# Mutating a minibinder against Trichuris FAM136A

The binder covered an almost entirely helical surface of its target, protein FAM136A from Trichuris. This surface offered a band of hydrophobic side chains, with glutamines and acidic residues alongside. All structures and binding effects described here were computed rather than measured, and they may be mistaken.

Target sequence: MADPVASKLEDAIVNLVEDIDKTHIRPLQQKMYSCASKCCSDTSGNMQSVQSCISRCSSQTEKIGAYIQAEMEKLQNRVQRCEMACQDEVQDRATSANEKPNRKMLESCIAKCADDCLRALPNFRKRIVEYIEGSN

Starting binder sequence: MRSLSNLIYGAQLLFAALLAFPGNAEEAEKKLLSAPEPPDPVSRFFYKQALKIVRKKKKAQKRRKK

Predicted structure:
Amino acid sequence: MADPVASKLEDAIVNLVEDIDKTHIRPLQQKMYSCASKCCSDTSGNMQSVQSCISRCSSQTEKIGAYIQAEMEKLQNRVQRCEMACQDEVQDRATSANEKPNRKMLESCIAKCADDCLRALPNFRKRIVEYIEGSN
Amino acid sequence: MRSLSNLIYGAQLLFAALLAFPGNAEEAEKKLLSAPEPPDPVSRFFYKQALKIVRKKKKAQKRRKK
Repeated sequence: MADPVASKLEDAIVNLVEDIDKTHIRPLQQKMYSCASKCCSDTSGNMQSVQSCISRCSSQTEKIGAYIQAEMEKLQNRVQRCEMACQDEVQDRATSANEKPNRKMLESCIAKCADDCLRALPNFRKRIVEYIEGSN
Repeated sequence: MRSLSNLIYGAQLLFAALLAFPGNAEEAEKKLLSAPEPPDPVSRFFYKQALKIVRKKKKAQKRRKK
């Protein structure tokens, strides 16, 4: 845990999740439950009509969940590729020098990956927030 | 053996749990239990929080008469 940049990334990710939960996810779920409640108060349709109404109330939450999942997967893949490149570089240098892999070089390279991810978080957050708000 | 990608993976699981609702909570729990538990402390914390949230939403679906 001693890497300061990795700790900053951990804190930034925790804050990102908590902020989006409080500002967007909780209101989204409240809206979903309110929608379903209104479906139940309508006595002009049959039972199948009410169940179809309720099913539509979760559609927006499902689309937003899929979008967030796709964005998180893209970010994970970006970070994973960066980490793998670091391991390859450190291994290649060790092999060329006929030495063991340099742990401090690896840690420094991984810290750059964390910094890159940190710099990507504002736009990442913006895309998620704009998607949720556009789905209202 | 810290992995930054595991941190993002843990956060992805946490978002999925936060967006789960009673109608899909059982499926969400099954996905979490079938997924590999991350080895590092921070990512494992995210995984455990996700599971806790999903289980609470699953229990909220049950009806109890007293």

The binder's first helix lay along this band, with further contacts from the following loop and the third helix. Each candidate was compared with the parent sequence, meaning the best design up to that point.

## Candidate 1: S5D and L7Y

In the binder's first helix, Ser5 touched target Gln80 and hydrogen-bonded to Glu83, while Leu7 rested against target Leu9, Glu10 and Ile13. Following S5D and L7Y, predicted binding was greatly reduced. No reliable bound arrangement emerged. Aspartate may have been repelled by Glu83, or tyrosine may have been too bulky.

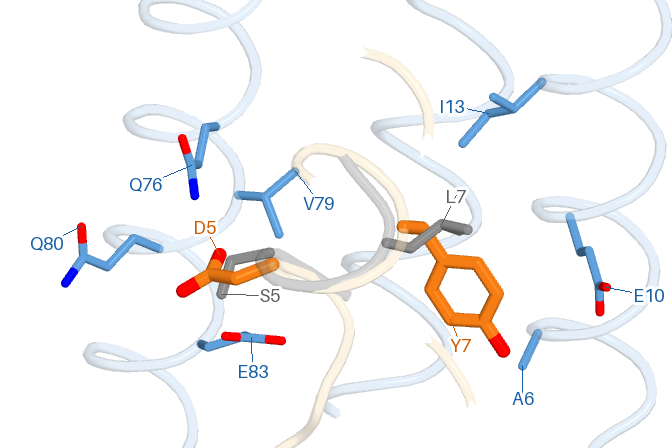
L7Y and S5D near target Glu10, Ile13, Gln80 and Glu83, with old side chains gray, new ones orange and target residues blue. Each close-up shows one of several predicted models, with close polar atoms joined by dashes; the description keeps to bonds found in a majority of the models.

## Candidate 2: Y9R and A20V

Binder Tyr9, in the first helix, grazed target Gln76, and loop residue Ala20 made a backbone hydrogen bond to target Gln29. Against the parent sequence, this variant's computed binding was judged roughly equivalent, and it was not kept. Arg9 and Val20 only brushed those glutamines. The Gln29 bond was lost, as were some contacts of binder Ser5 and Ile8, so the contacts did not explain the tie.

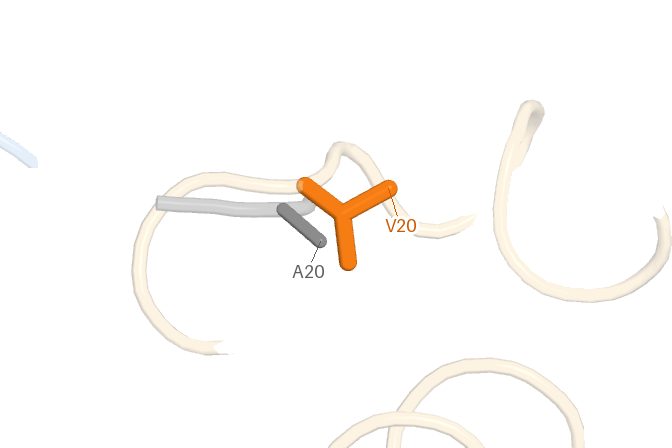
A20V, with no target residue near enough to be drawn.

## Candidate 3: L7F and F15D

Binder Leu7 lay against target Leu9, Glu10 and Ile13. Farther along the helix, Phe15 sat among target Val17, Ile20, Ile25, Ile68 and Met72. For L7F with F15D, the predicted result was a large loss relative to the parent sequence. The binder could not be placed with confidence. Burying a carboxylate in a hydrophobic patch was the likeliest cost, although L7F may have contributed.

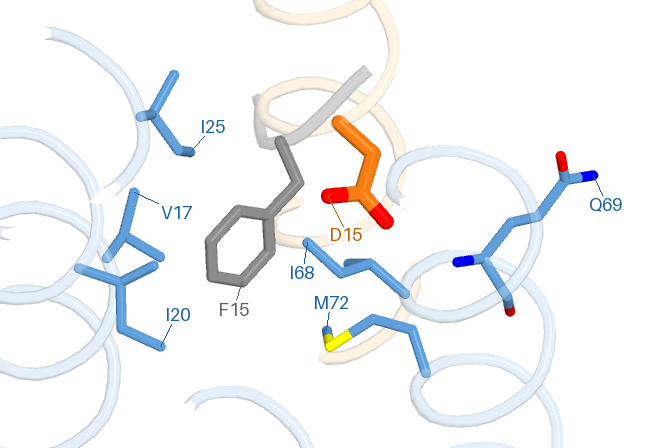
F15D overlaid on the parent's pose, among target Val17, Ile20, Ile25, Ile68 and Met72.

## Candidate 4: Y9R, F15L and P22L

Binder Tyr9 skimmed target Gln76, Phe15 occupied the hydrophobic patch, and loop residue Pro22 leaned on target Tyr33. With Y9R, F15L and P22L in place, the binder was expected to bind far worse. It had no dependable pose, and this candidate alone could not show which mutation was responsible.

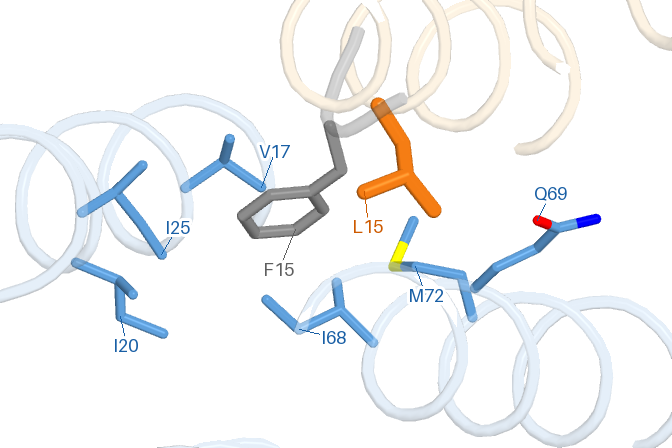
F15L beside target Val17, Ile20, Ile25, Ile68 and Met72.

## Candidate 5: L14D and A20T

Binder Leu14, in the first helix, covered target Val17, and Ala20 had its backbone bond to target Gln29. Together, L14D and A20T weakened predicted binding. The bound position became uncertain. Aspartate would be a poor partner for valine, and a branched threonine might have strained the loop.

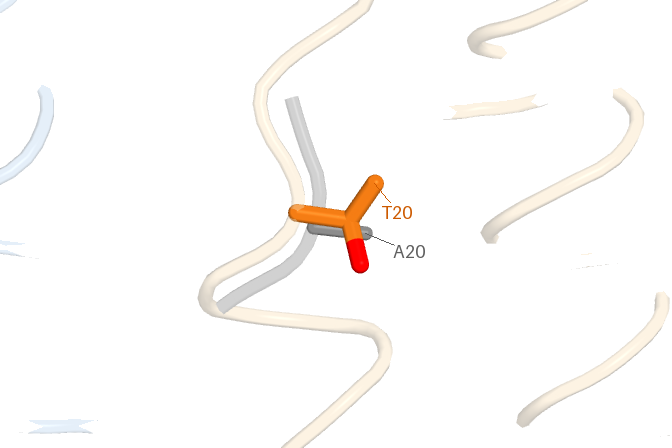
A20T, with no target residue within drawing range.

## Candidate 6: Y9R and F15L

The parent sequence was still the starting design, with Tyr9 just reaching target Gln76 and Phe15 in the hydrophobic patch. When Y9R and F15L were modeled, the complex was stabilized, and this candidate became the parent sequence.

Arg9 now packed against target Gln76. Leu15 kept target Val17, Ile20, Ile68 and Met72 but gave up Ile25. Either the flexible arginine or the smaller leucine may have fitted more comfortably. Candidate 4 differed from this one only by P22L, which tied its large loss to that mutation.

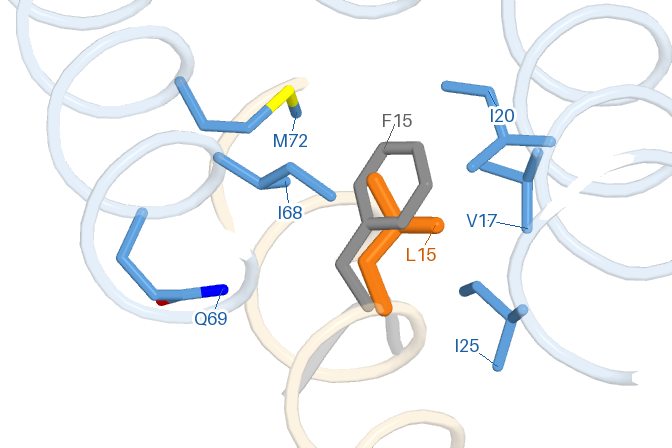
F15L among target Val17, Ile20, Ile25, Ile68 and Met72.

## Candidate 7: L15F and Q61S

Binder Leu15 sat in the hydrophobic patch, while Gln61, in the third helix, made no lasting target contact. Compared with the new parent sequence, the variant was judged worse in predicted binding. Phe15 regained target Ile25 and Ser61 remained unengaged, but binder Ser5 lost its backbone bond to target Glu83. The larger ring may have shifted the helix, though an effect of Q61S could not be excluded.

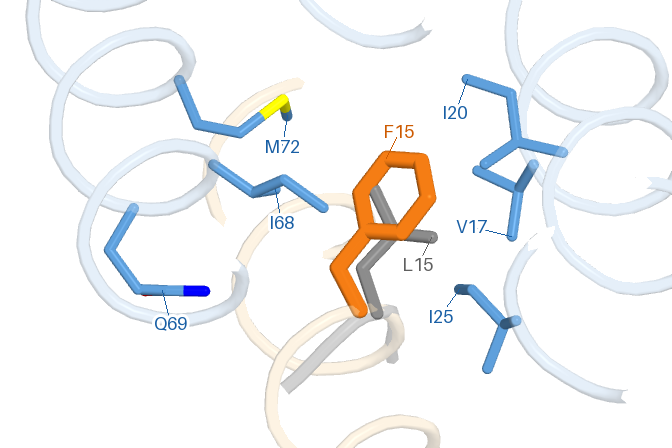
L15F among target Val17, Ile20, Ile25, Ile68 and Met72.

## Candidate 8: M1V and A16Y

The binder's terminal Met1 brushed target Leu106, and Ala16, in the first helix, brushed target Gln69. The computed result for M1V with A16Y was approximate parity with the parent sequence, which was retained. Val1 made no persistent contact, while Tyr16 lay against Gln69. Position 16 apparently had room for a ring, without clear benefit.

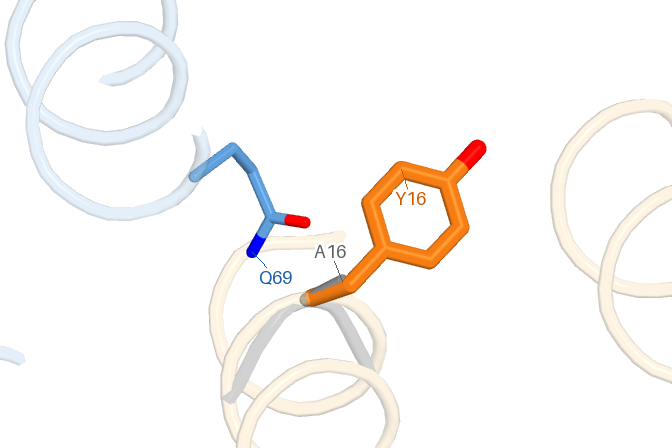
A16Y beside target Gln69.

## Candidate 9: I8H and A16H

In the binder's first helix, Ile8 nestled against target Ile13, Leu75 and Gln76, and Ala16 lightly touched target Gln69. With both histidines in place, the binder was predicted to bind far worse. No trustworthy pose was found. Since position 16 had accepted tyrosine, the likelier cause was a polar ring in the largely hydrophobic site of Ile8.

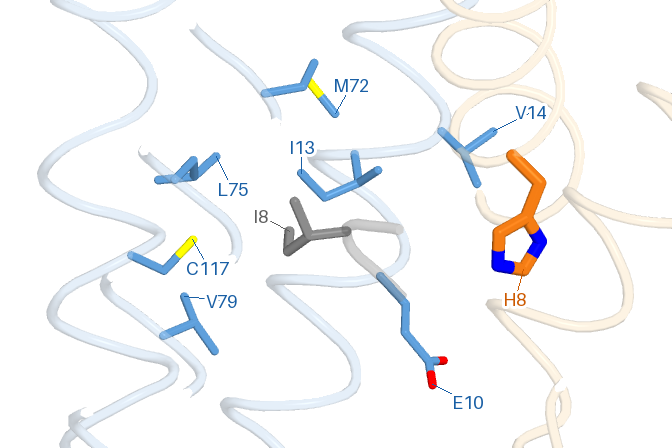
I8H overlaid on the parent's pose, near target Ile13, Met72, Leu75 and Val79.

## Candidate 10: L4K and S5W

Near the start of the first helix, binder Leu4 contacted target Val79, Glu83, Ile110, Cys113 and Ala114. Its neighbor Ser5 touched target Gln76 and Gln80, and both hydrogen-bonded to Glu83. L4K with S5W sharply weakened modeled binding, leaving the binder without a well-defined position. Lysine probably brought charge into a mostly nonpolar pocket, while tryptophan removed a small hydroxyl suited to the glutamate.

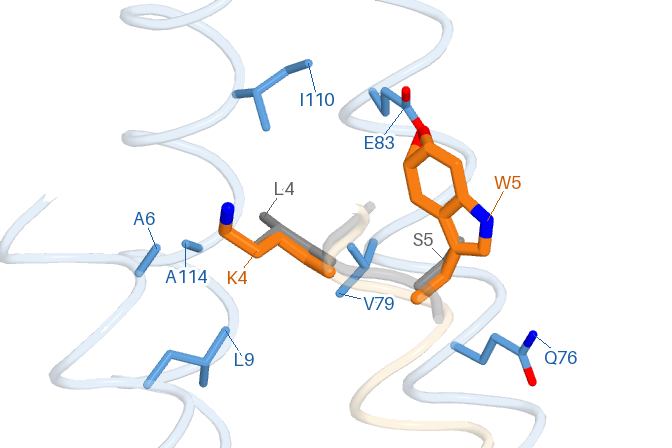
L4K and S5W near target Val79, Glu83, Ile110 and Ala114.

## Candidate 11: A16E, L19A and A20V

Binder Ala16 and Ala20 grazed target Gln69 and Gln29, respectively. Leu19, ending the first helix, touched target Ile25 and made a backbone bond to Gln29. When these mutations were modeled, the complex was strongly destabilized. No reliable contacts were available to explain it. Extra negative charge near a surface bearing acidic residues was one possible cause.

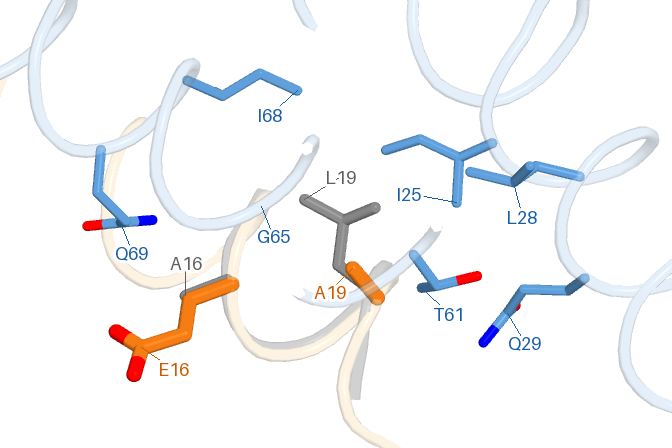
L19A and A16E near target Ile25, Leu28, Gln29, Ile68 and Gln69.

## Candidate 12: L7R and L15Y

Binder Leu7 met target Leu9, Glu10 and Ile13, and Leu15 met target Val17, Ile20, Ile68 and Met72. Following L7R and L15Y, predicted binding fell steeply. The pose was unresolved. Arginine may have sacrificed nonpolar packing despite the nearby glutamate, and tyrosine may have forced bulk and a hydroxyl into the hydrophobic patch.

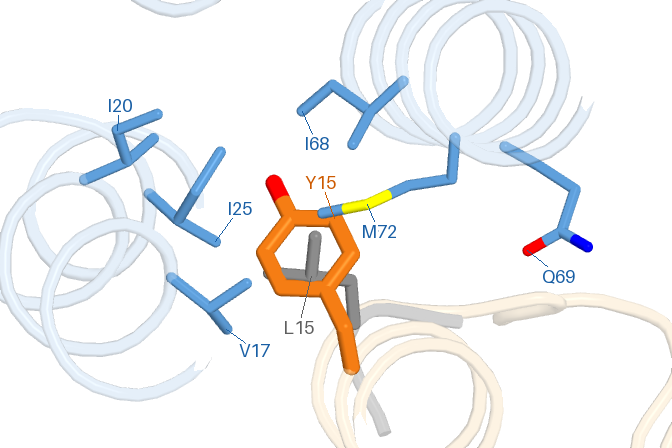
L15Y among target Val17, Ile20, Ile25, Ile68 and Met72.

## Candidate 13: S3P, G10A and L19A

In the binder's first helix, Ser3 hydrogen-bonded to target Glu83, Gly10 had no regular partner, and Leu19 engaged target Ile25 and Gln29. This variant's predicted binding was judged better, and it became the parent sequence.

Pro3 only skimmed Glu83, Ala10 made no lasting contact, and Ala19 preserved both the Ile25 packing and the Gln29 backbone bond. Binder Leu4 gained target Leu9, and Ala20 recovered its Gln29 bond. Meanwhile, binder Leu15 lost its packing with target Ile68, as did Pro22 with target Tyr33. Proline suits a helix's first turn and alanine favors helices more than glycine does, so a steadier helix was a plausible explanation, though no mutation was isolated.

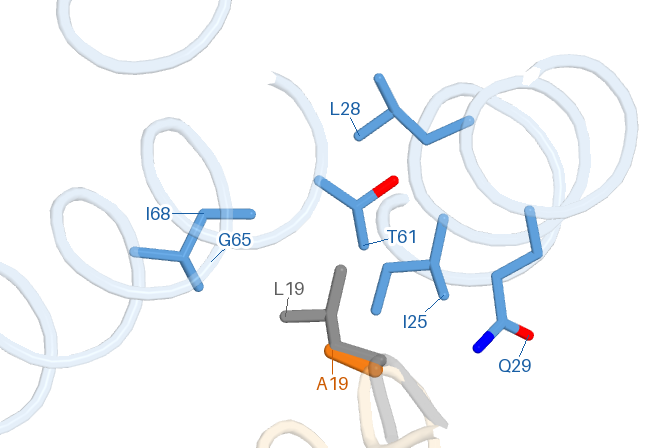
L19A near target Ile25, Leu28, Gln29 and Ile68.

## Candidate 14: R2G and F46L

Binder Arg2, just before the first helix, grazed target Gln80 and Glu83, while Phe46, in the third helix, rested on target Val14. For R2G with F46L, the predicted result was a gain, and both were carried forward into the parent sequence. Gly2 only brushed Glu83, Leu46 only brushed Val14, and binder Leu4 lost target Leu9. These lighter contacts did not account for the improvement.

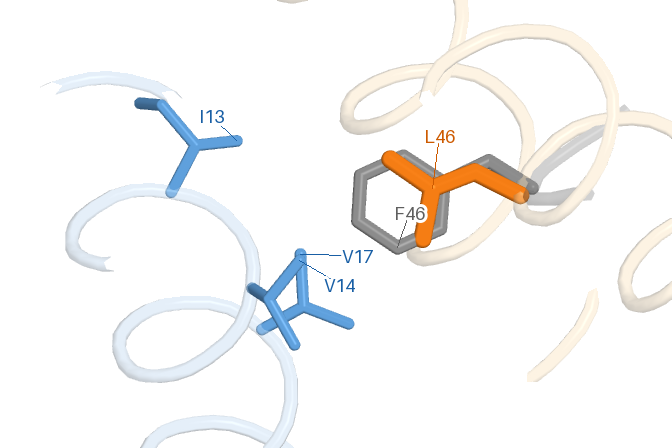
F46L near target Ile13, Val14 and Val17.

## Candidate 15: A16E and P22L

Binder Ala16 and Pro22 made only glancing contact with target Gln69 and Tyr33, respectively. With A16E and P22L in place, the binder was expected to bind far worse. Glu16 packed against Gln69, while Leu22 had no stable target contact. P22L had already been costly, perhaps because proline shaped the loop. A16E also remained suspect, having appeared in another large loss.

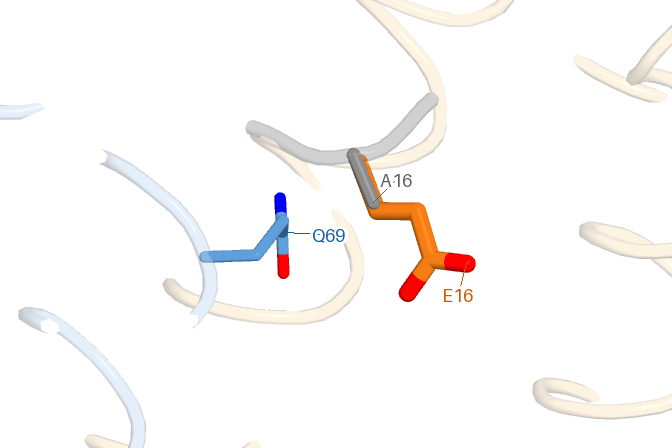
A16E beside target Gln69.

## Candidate 16: L4S and S5M

Binder Leu4 filled the pocket around target Val79, Ile110, Cys113 and Ala114, and Ser5 hydrogen-bonded to target Gln80 and Glu83. L4S with S5M greatly weakened predicted binding. Ser4 scarcely reached the pocket walls, and Met5 retained only packing against Gln80. Binder Ile8 traded target Ile13 for Val79. Losing both pocket filling and hydrogen bonds probably loosened this end of the helix.

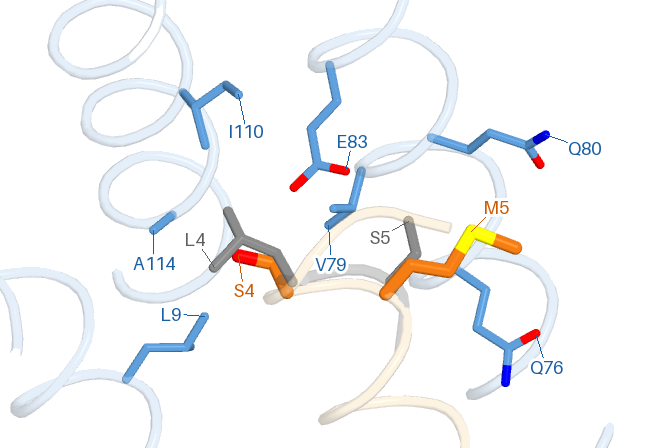
L4S and S5M near target Val79, Gln80, Glu83, Ile110 and Ala114.

## The resulting design

Candidate 14 was the best overall, carrying R2G, S3P, Y9R, G10A, F15L, L19A and F46L. Its predicted binding was far better than that of the start, and its interface was modeled with confidence.

Final binder sequence: MGPLSNLIRAAQLLLAALAAFPGNAEEAEKKLLSAPEPPDPVSRFLYKQALKIVRKKKKAQKRRKK

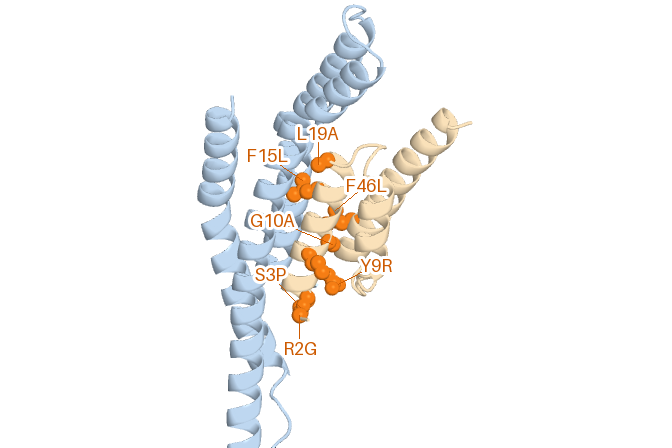
The whole final complex, with the target pale blue, the binder pale orange and side chains that differ from the start as orange spheres.

## What the target wanted from a binder

The predictions favored a helix with an aliphatic face. Binder Leu4 filled the pocket around target Val79 and Ile110, Leu7 and Ile8 met target Ile13, and Leu14 covered target Val17. Leu15 lay on target Val17, Ile20 and Met72, where leucine appeared preferable to phenylalanine.

Hydrogen bonds ran alongside this face, from binder Ser5 to target Gln80 and Glu83, from Gln12 to target Gln69, and from the backbone of residues 18 to 20 to target Gln29. Alanine sufficed at position 19. Beyond the helix, binder Phe21 contacted target Met32, Ser58 and Glu62, and Val42 contacted target Glu10, though neither position was varied.

The predictions argued most directly against replacing binder Pro22 with leucine. On the evidence of combined mutations, they also disfavored charged or polar side chains at positions 4, 7, 8, 14 and 15, bulky or acidic ones at 5, and possibly glutamate at 16. They favored keeping a small hydrogen-bonding residue at 5 and moderately sized hydrophobic side chains along the buried face.